Mutating an antibody Fv against a Lachnospiraceae cupin

The target is a cupin from Lachnospiraceae bacteria, possibly one domain of a larger protein. The site combines strands carrying hydrophobic side chains with loops rich in charged and polar ones. All structures and binding effects described here are computational predictions, not experimental measurements.

Target sequence: MKKYSWDGKKGFGVFEESGQWRIAHHVYEETVNGMAAAGTWGIHRDSDEVFVLIRGSAALAVKGAEEDGRMSVFQLEKKQIYMVEAGEPHILILKEDTEVLVIENRNMDNSVKFAAQPEEKEKIETFMKGDIVA

Starting Fv: VH: EVQLQQPGPVLVKPGASVRMSCKASGYTSTTYNMNWVKQSHGKSLEWIGIISTNFPQPKYNQKFKGKATLTVDTSSSTAYMELNSLTSEDSAVYYCTRRRWDFEQNERLVYWGQGTSVTVSS VL: DVVLTQTPLSLPVNIGDQASISCKSTKSLLHYGLVDFFDWYLQKPGQSPQLLIYLASNRKSGVPDRFSGSGSGTDFTLKISRVEAEDLGVYYCFQDLYGPTFGSGTKLEIK

The predicted pose of the binder on its target:
Amino acid sequence: MKKYSWDGKKGFGVFEESGQWRIAHHVYEETVNGMAAAGTWGIHRDSDEVFVLIRGSAALAVKGAEEDGRMSVFQLEKKQIYMVEAGEPHILILKEDTEVLVIENRNMDNSVKFAAQPEEKEKIETFMKGDIVA
Amino acid sequence: EVQLQQPGPVLVKPGASVRMSCKASGYTSTTYNMNWVKQSHGKSLEWIGIISTNFPQPKYNQKFKGKATLTVDTSSSTAYMELNSLTSEDSAVYYCTRRRWDFEQNERLVYWGQGTSVTVSS
Amino acid sequence: DVVLTQTPLSLPVNIGDQASISCKSTKSLLHYGLVDFFDWYLQKPGQSPQLLIYLASNRKSGVPDRFSGSGSGTDFTLKISRVEAEDLGVYYCFQDLYGPTFGSGTKLEIK
Repeated sequence: MKKYSWDGKKGFGVFEESGQWRIAHHVYEETVNGMAAAGTWGIHRDSDEVFVLIRGSAALAVKGAEEDGRMSVFQLEKKQIYMVEAGEPHILILKEDTEVLVIENRNMDNSVKFAAQPEEKEKIETFMKGDIVA
Repeated sequence: EVQLQQPGPVLVKPGASVRMSCKASGYTSTTYNMNWVKQSHGKSLEWIGIISTNFPQPKYNQKFKGKATLTVDTSSSTAYMELNSLTSEDSAVYYCTRRRWDFEQNERLVYWGQGTSVTVSS
Repeated sequence: DVVLTQTPLSLPVNIGDQASISCKSTKSLLHYGLVDFFDWYLQKPGQSPQLLIYLASNRKSGVPDRFSGSGSGTDFTLKISRVEAEDLGVYYCFQDLYGPTFGSGTKLEIK
């Protein structure tokens, strides 16, 4: 039995690799996973990626499978498990004081990053501001 | 810089098997992905398959299932391909190739070995 | 399997000419309306293939700006604005959205 504790290090990190998968995390860091970094789609072709909100507030943007790719933005809820499937474009956006657990394959070699369009960035920004005003 | 070293030319008899290596250097990741590509003389490139430390079962182009067997030895950073039941149609140059390990760039098949020439002589 | 059809198969040119190579795919290579999983490679005489253009239109670092890739979905084009002697060789298109396949090749050669 192994136990891992959050150590307060910001950004993305890996707790452990086990067989073909790994336990990782995001801790808020504006330039890595905050709104300032919300301009780049990630695509992992060989891995699903699981997100679990541990504390704070985070959003997940995804694109649909249609040719023109419909964008959706979701607020992560506690006690919910979100899985981005292999090949699915996504952006994870954290607010301050936020921690997210990540489970994925240990080999992320077959991944690409691609710039979001200005209107896509604006949609994410509007969504994140709406959460604050509530 | 990643470099891929392949052995020099080999001459083999019909019906035999051949196993060729691809040794990587400059590789710092614990993961290992290697593609293999065939080029017959005067013809196009054909993708044979890929082997990954993440997935112990190689993936093959259907055309090469039963012909090629891909393995990897991560302790020596060496990938292997074995071709069985050789015929004159297997005479070709065989390349190993892989993508960038750092993912800073979206570049695929950027590192290539110099190729191993296989000649099947009847 | 996805078939990539290149035209022309042979392209004789003079140094300084413009060159244009077409590659057509039997299936769309545009993933989620976001990115085409399509590359261009050059194989110079006696050498291994080398990457020129990745994801349809991006030049690999060190590739001269006289090379440009364009197109999306099923139709892709590689252009060379002014051919130089070092550009001679065989050009291959490539896709890996599906099981990876190469085009048949286009030989760029001197008239």

Antibody residues are marked HC (heavy chain) or LC (light chain), and unmarked residues belong to the target. Numbering is sequential along each chain, with no antibody scheme applied. Each design adds one mutation to the best design so far and is compared with it, and only improvements are carried forward.

The first design changes LC Phe37 to Gln in CDR-L1, replacing a ring that rests against Arg45 and Val112. Computed binding goes down sharply. No reliable pose emerges, so the new contacts are unknown, but a flexible amide is probably a poor substitute for a broad nonpolar face.

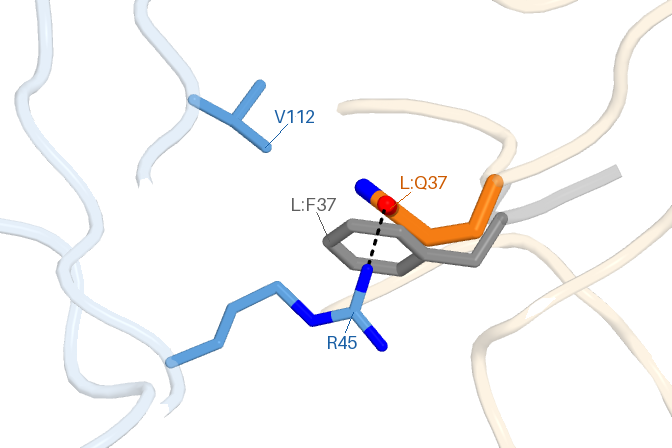
LC Phe37 to Gln beside Arg45 and Val112, with the old side chain gray, the new one orange and target residues blue. In every panel, a dashed line is a polar contact in that particular model; a bond that most other predictions lack is treated as absent in the text.

In the same loop, LC Gly33 to His adds a side chain where glycine only grazes Glu67. The mutation is predicted to be beneficial and is kept. Histidine hydrogen-bonds to the backbone of Ala65 and lies against Asp68 and Gly69, while the heavy chain gains contacts with Gln20 and Lys113. Reaching a nearly unused stretch of target backbone may explain the gain.

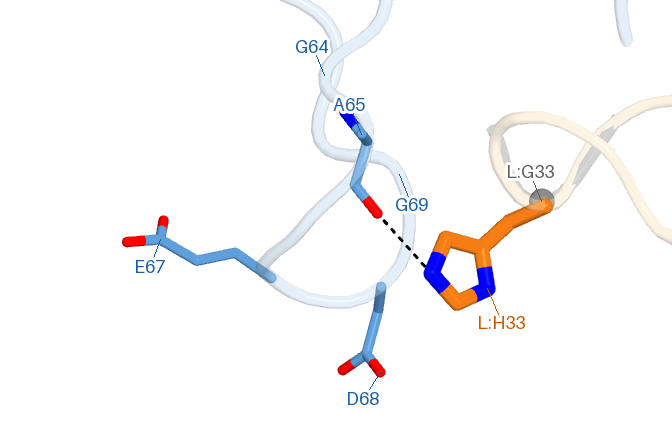
LC Gly33 to His, with Ala65, Glu67, Asp68 and Gly69 of the target.

LC His31 to Tyr alters a residue that touches Ile43 and Gly87 and hydrogen-bonds to the Gly87 backbone. The predicted effect is neutral, so histidine stays. Tyrosine preserves all these contacts, suggesting that either polar ring can serve. A salt bridge also appears between HC Glu104 and Lys113, without evident benefit.

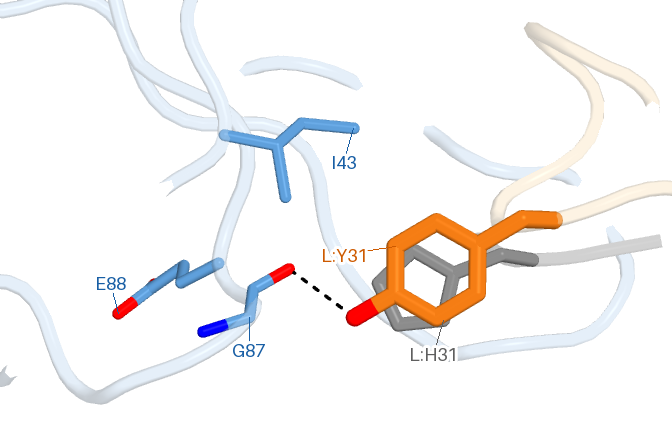
LC His31 to Tyr near Ile43, Gly87 and Glu88.

In CDR-H2, HC Gln57 to Lys replaces a residue that just brushes Gln20. Computed binding is essentially unchanged. Lysine finds no lasting partner, so this position seems to contribute little with either side chain.

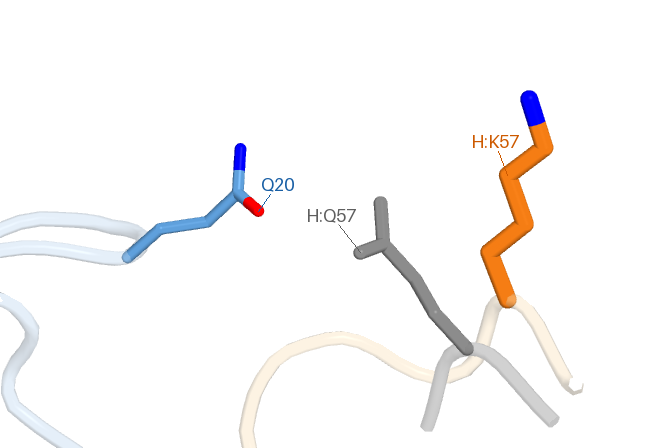
HC Gln57 to Lys, shown with Gln20.

LC Phe37 to Gln comes up again, now alongside LC His33, removing the ring from Arg45 and Val112. It is predicted to be strongly deleterious. Once more the complex cannot be placed with confidence, and the added histidine apparently cannot compensate for the missing ring.

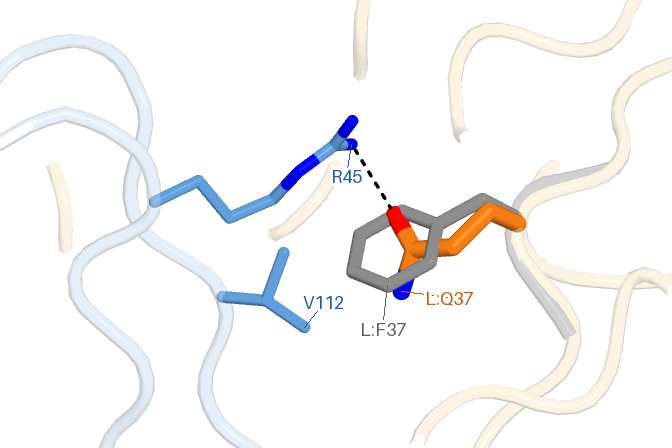
LC Phe37 to Gln, shown with Arg45 and Val112.

LC Leu34 to Arg puts a charge where leucine nestles among Trp41, Lys63, Pro89 and Phe114. Computed binding goes down. Arginine gains a salt bridge to Glu120, a hydrogen bond to the Ala115 backbone and contact with Gln117, but leaves Trp41 and Pro89 and sits near the positive Lys63. Neighboring binder residues also lose Ile43 and Gly69. The new polar bonds probably cannot repay the lost packing and the repulsion.

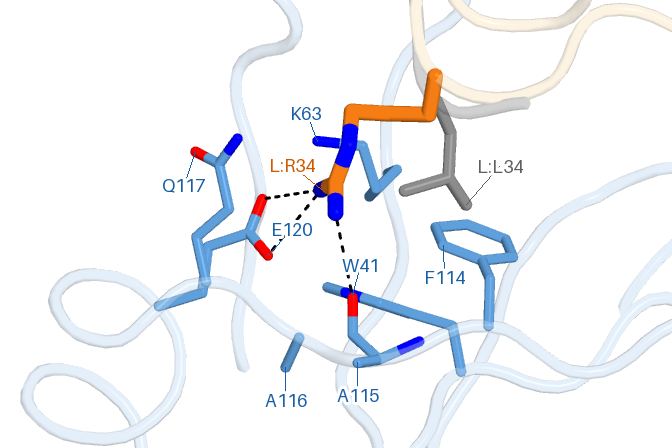
LC Leu34 to Arg amid Trp41, Lys63, Phe114, Ala115, Gln117 and Glu120.

LC Leu34 to His offers the same largely hydrophobic cluster a polar ring. This is predicted to be harmful. Histidine retains Lys63 and Phe114 but, like arginine, loses Trp41 and Pro89, which points to nonpolar fit as the main need here.

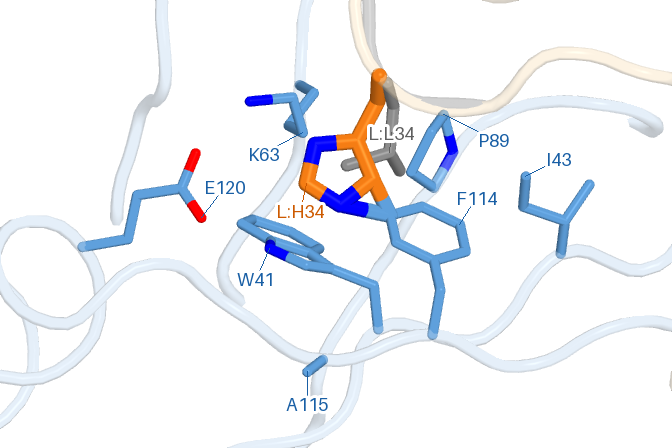
LC Leu34 to His, with Trp41, Lys63, Pro89 and Phe114.

In CDR-L3, LC Leu97 to Glu changes a residue whose backbone hydrogen-bonds to Arg45. The change is predicted to be neutral. Glutamate makes only glancing contact with Arg45 and forms no salt bridge, a reminder that nearby opposite charges do not necessarily pair.

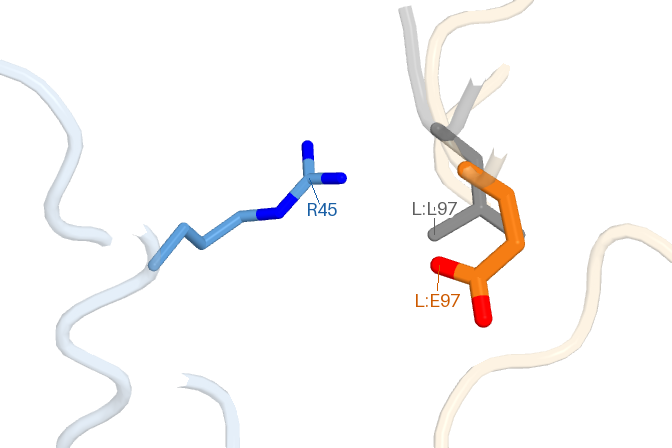
LC Leu97 to Glu beside Arg45.

HC Gln105 to Tyr enlarges a CDR-H3 residue that scarcely reaches Ser111. Computed binding stays about level. Tyrosine makes no persistent target contact, so its extra surface probably goes unused.

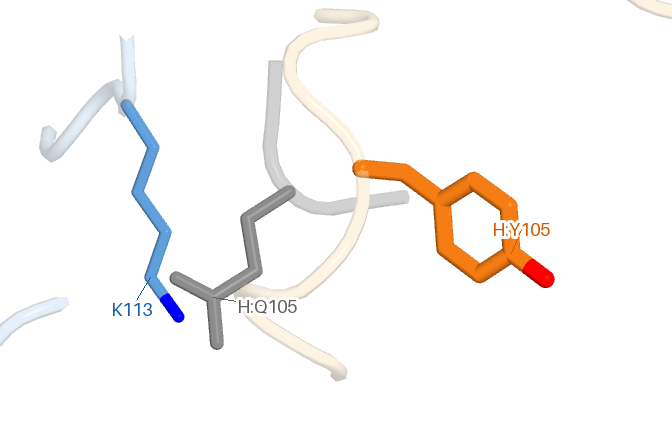
HC Gln105 to Tyr, shown with Lys113.

LC His31 to Asn shortens the side chain that meets Ile43 and bonds to the Gly87 backbone. The mutation is predicted to be very harmful. Asparagine hardly reaches either residue and loses the hydrogen bond, and HC Asn106 no longer rests against Lys113, although HC Glu104 pairs with that lysine. Since tyrosine is tolerated, the position seems to need a ring's bulk and reach as well as polarity.

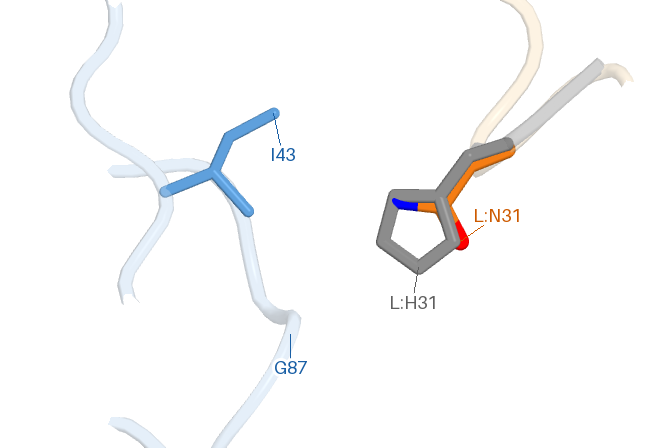
LC His31 to Asn near Ile43 and Gly87.

LC Tyr32 to Asp replaces a ring that spreads across Lys63, Gly64, Ala65, Gly87, Glu88 and Pro89. Computed binding falls steeply. There is no trustworthy pose to inspect, but aspartate is probably too small to cover this surface, and its charge may be unwelcome near Glu88.

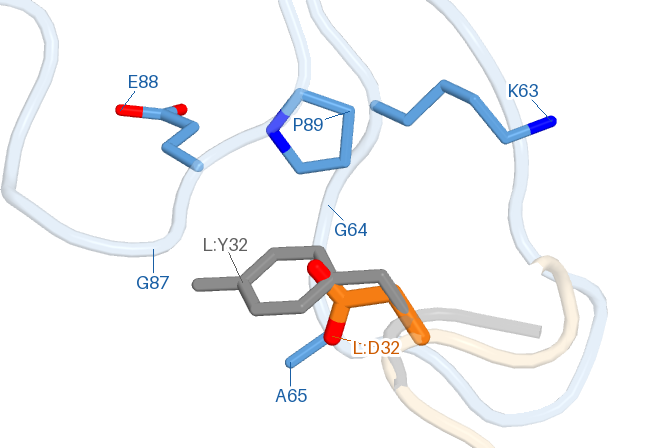
LC Tyr32 to Asp, with Lys63 through Ala65 and Gly87 through Pro89.

HC Thr53 to Glu lengthens a CDR-H2 residue that has no stable contact with the target. It is predicted to be helpful and joins LC His33 in the best design so far. Glutamate forms a salt bridge with Arg106 and lies along Arg106 and Asn107. New hydrogen bonds link HC Thr30 to Arg106, HC Thr31 to Asp109 and HC Asn54 to Asp46, while HC Asn33 and HC Phe55 give up some contacts. The charge pair plausibly anchors this rearranged network.

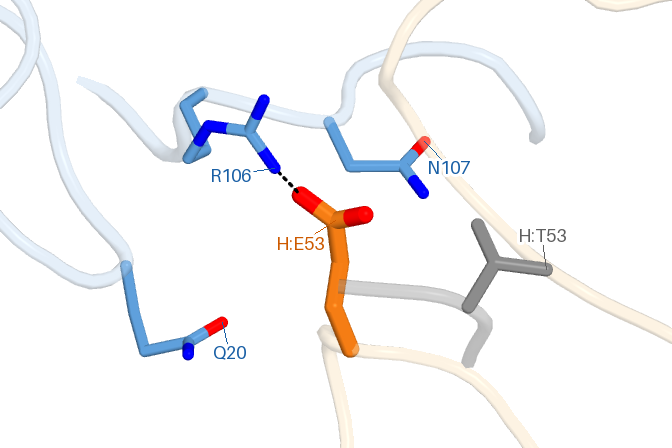
HC Thr53 to Glu near Gln20, Arg106 and Asn107, with the old binder overlaid on the new pose.

LC Leu97 to Tyr places a ring where leucine now only skims Arg45. The mutation is predicted to be harmless but offers no gain. Tyrosine is just as loosely engaged, and LC His33 loses contact with Asp68. As with glutamate, the side chain at this position seems to matter little.

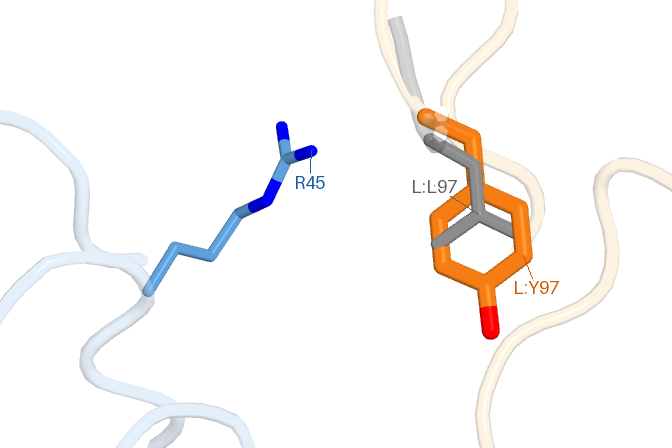
LC Leu97 to Tyr beside Arg45.

HC Glu53 to Lys reverses the charge of the residue that pairs with Arg106 and touches Asn107. Computed binding drops by a wide margin, so glutamate stays. Lysine brings positive charge close to Arg106, and the hydrogen bonds from HC Thr30 to Arg106 and HC Asn54 to Asp46 disappear, though HC Asn33 gains others. This supports charge complementarity as the reason glutamate is favored.

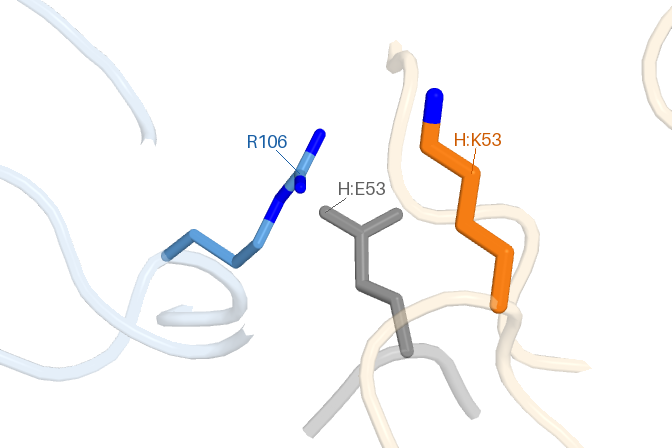
HC Glu53 to Lys near Arg106, with the old binder overlaid on the new pose.

LC Leu34 to Ile moves the branch point of the side chain lodged among Trp41, Lys63, Pro89 and Phe114. The swap is predicted to be neutral, and leucine remains. Isoleucine keeps the same partners, unlike arginine or histidine, consistent with a preference for aliphatic side chains. Next door, LC His33 shifts its hydrogen bonding to the backbone of Glu66 and Glu67.

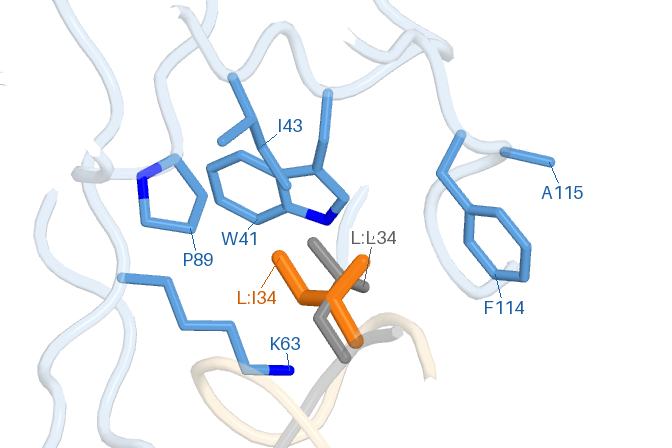
LC Leu34 to Ile amid Trp41, Lys63, Pro89 and Phe114.

LC His33 to Asn trims the residue that bonds to the Ala65 backbone and touches Asp68 and Gly69. Computed binding holds steady, and histidine is retained. Asparagine gives up those contacts but hydrogen-bonds to the backbone of Glu67. What both residues offer over glycine may simply be a bond to this stretch of backbone.

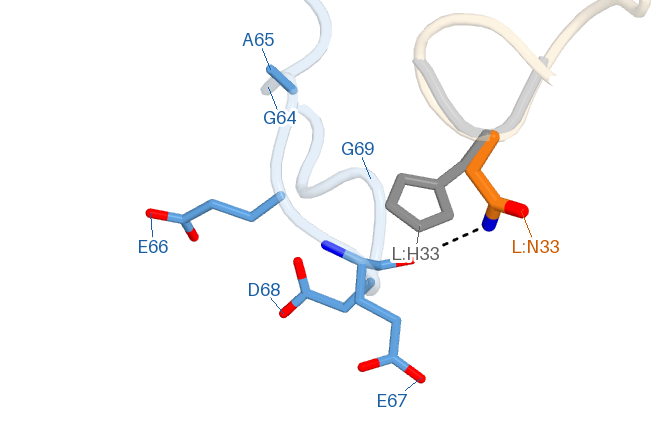
LC His33 to Asn beside the target segment from Gly64 through Gly69.

In CDR-H3, HC Asn106 to Asp puts a charge on a residue that touches Val112 and hydrogen-bonds to the Lys113 backbone. Computed binding goes up, and the mutation is kept. Aspartate trades those contacts for packing against Lys113. Elsewhere, HC Thr31 meets Arg106, and HC Asn33 and HC Arg100 engage Asp109, as other heavy-chain contacts with Asn107 and Asp109 lapse. Attraction to Lys113 may help, but no salt bridge is seen and the contacts do not clearly explain the gain.

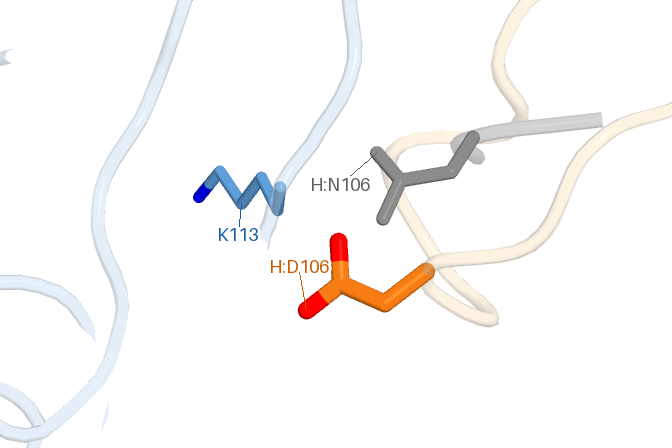
HC Asn106 to Asp near Lys113, with the old binder overlaid on the new pose.

The best design overall combines LC Gly33 to His, HC Thr53 to Glu and HC Asn106 to Asp. Its predicted binding is far better than that of the starting Fv, and its interface is modelled with confidence.

Final Fv: VH: EVQLQQPGPVLVKPGASVRMSCKASGYTSTTYNMNWVKQSHGKSLEWIGIISENFPQPKYNQKFKGKATLTVDTSSSTAYMELNSLTSEDSAVYYCTRRRWDFEQDERLVYWGQGTSVTVSS VL: DVVLTQTPLSLPVNIGDQASISCKSTKSLLHYHLVDFFDWYLQKPGQSPQLLIYLASNRKSGVPDRFSGSGSGTDFTLKISRVEAEDLGVYYCFQDLYGPTFGSGTKLEIK

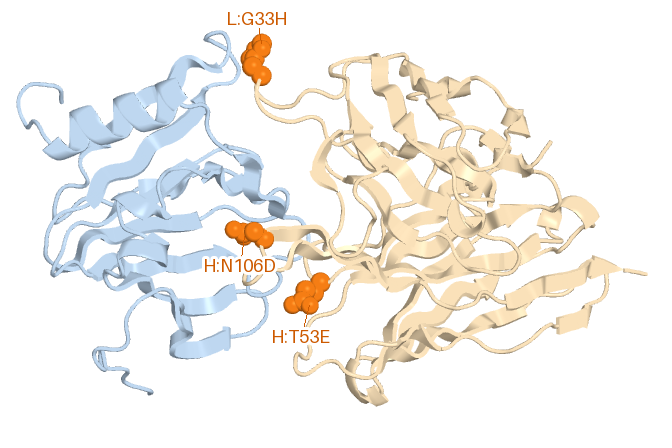
The final complex, with the target pale blue, the binder pale orange and the mutated side chains as orange spheres.

Against this target, the predictions favor a closely fitted CDR-L1. That means aromatic rings at LC 32, across the surface around Gly64 and Pro89, and at LC 37, against Arg45 and Val112. LC 31 suits a hydrogen-bonding ring such as His or Tyr, LC 34 suits Leu or Ile beside Trp41 and Phe114, and LC 33 suits His or Asn reaching the target backbone.

On the heavy chain, the predictions favor acidic residues facing basic ones, with Glu at HC 53 for Arg106 and Asp at HC 106 near Lys113. The final model also has salt bridges from HC Arg98 to Asp109 and LC Asp96 to Arg45, and HC Trp101 and HC Phe103 lying against Ser111 and Lys113, though no mutation tests these. The substitutions tried at HC 57, HC 105 and LC 97 make little difference. The predictions argue against small polar replacements for the rings at LC 31, LC 32 and LC 37, against polar or positive residues at LC 34, and against a positive charge facing Arg106.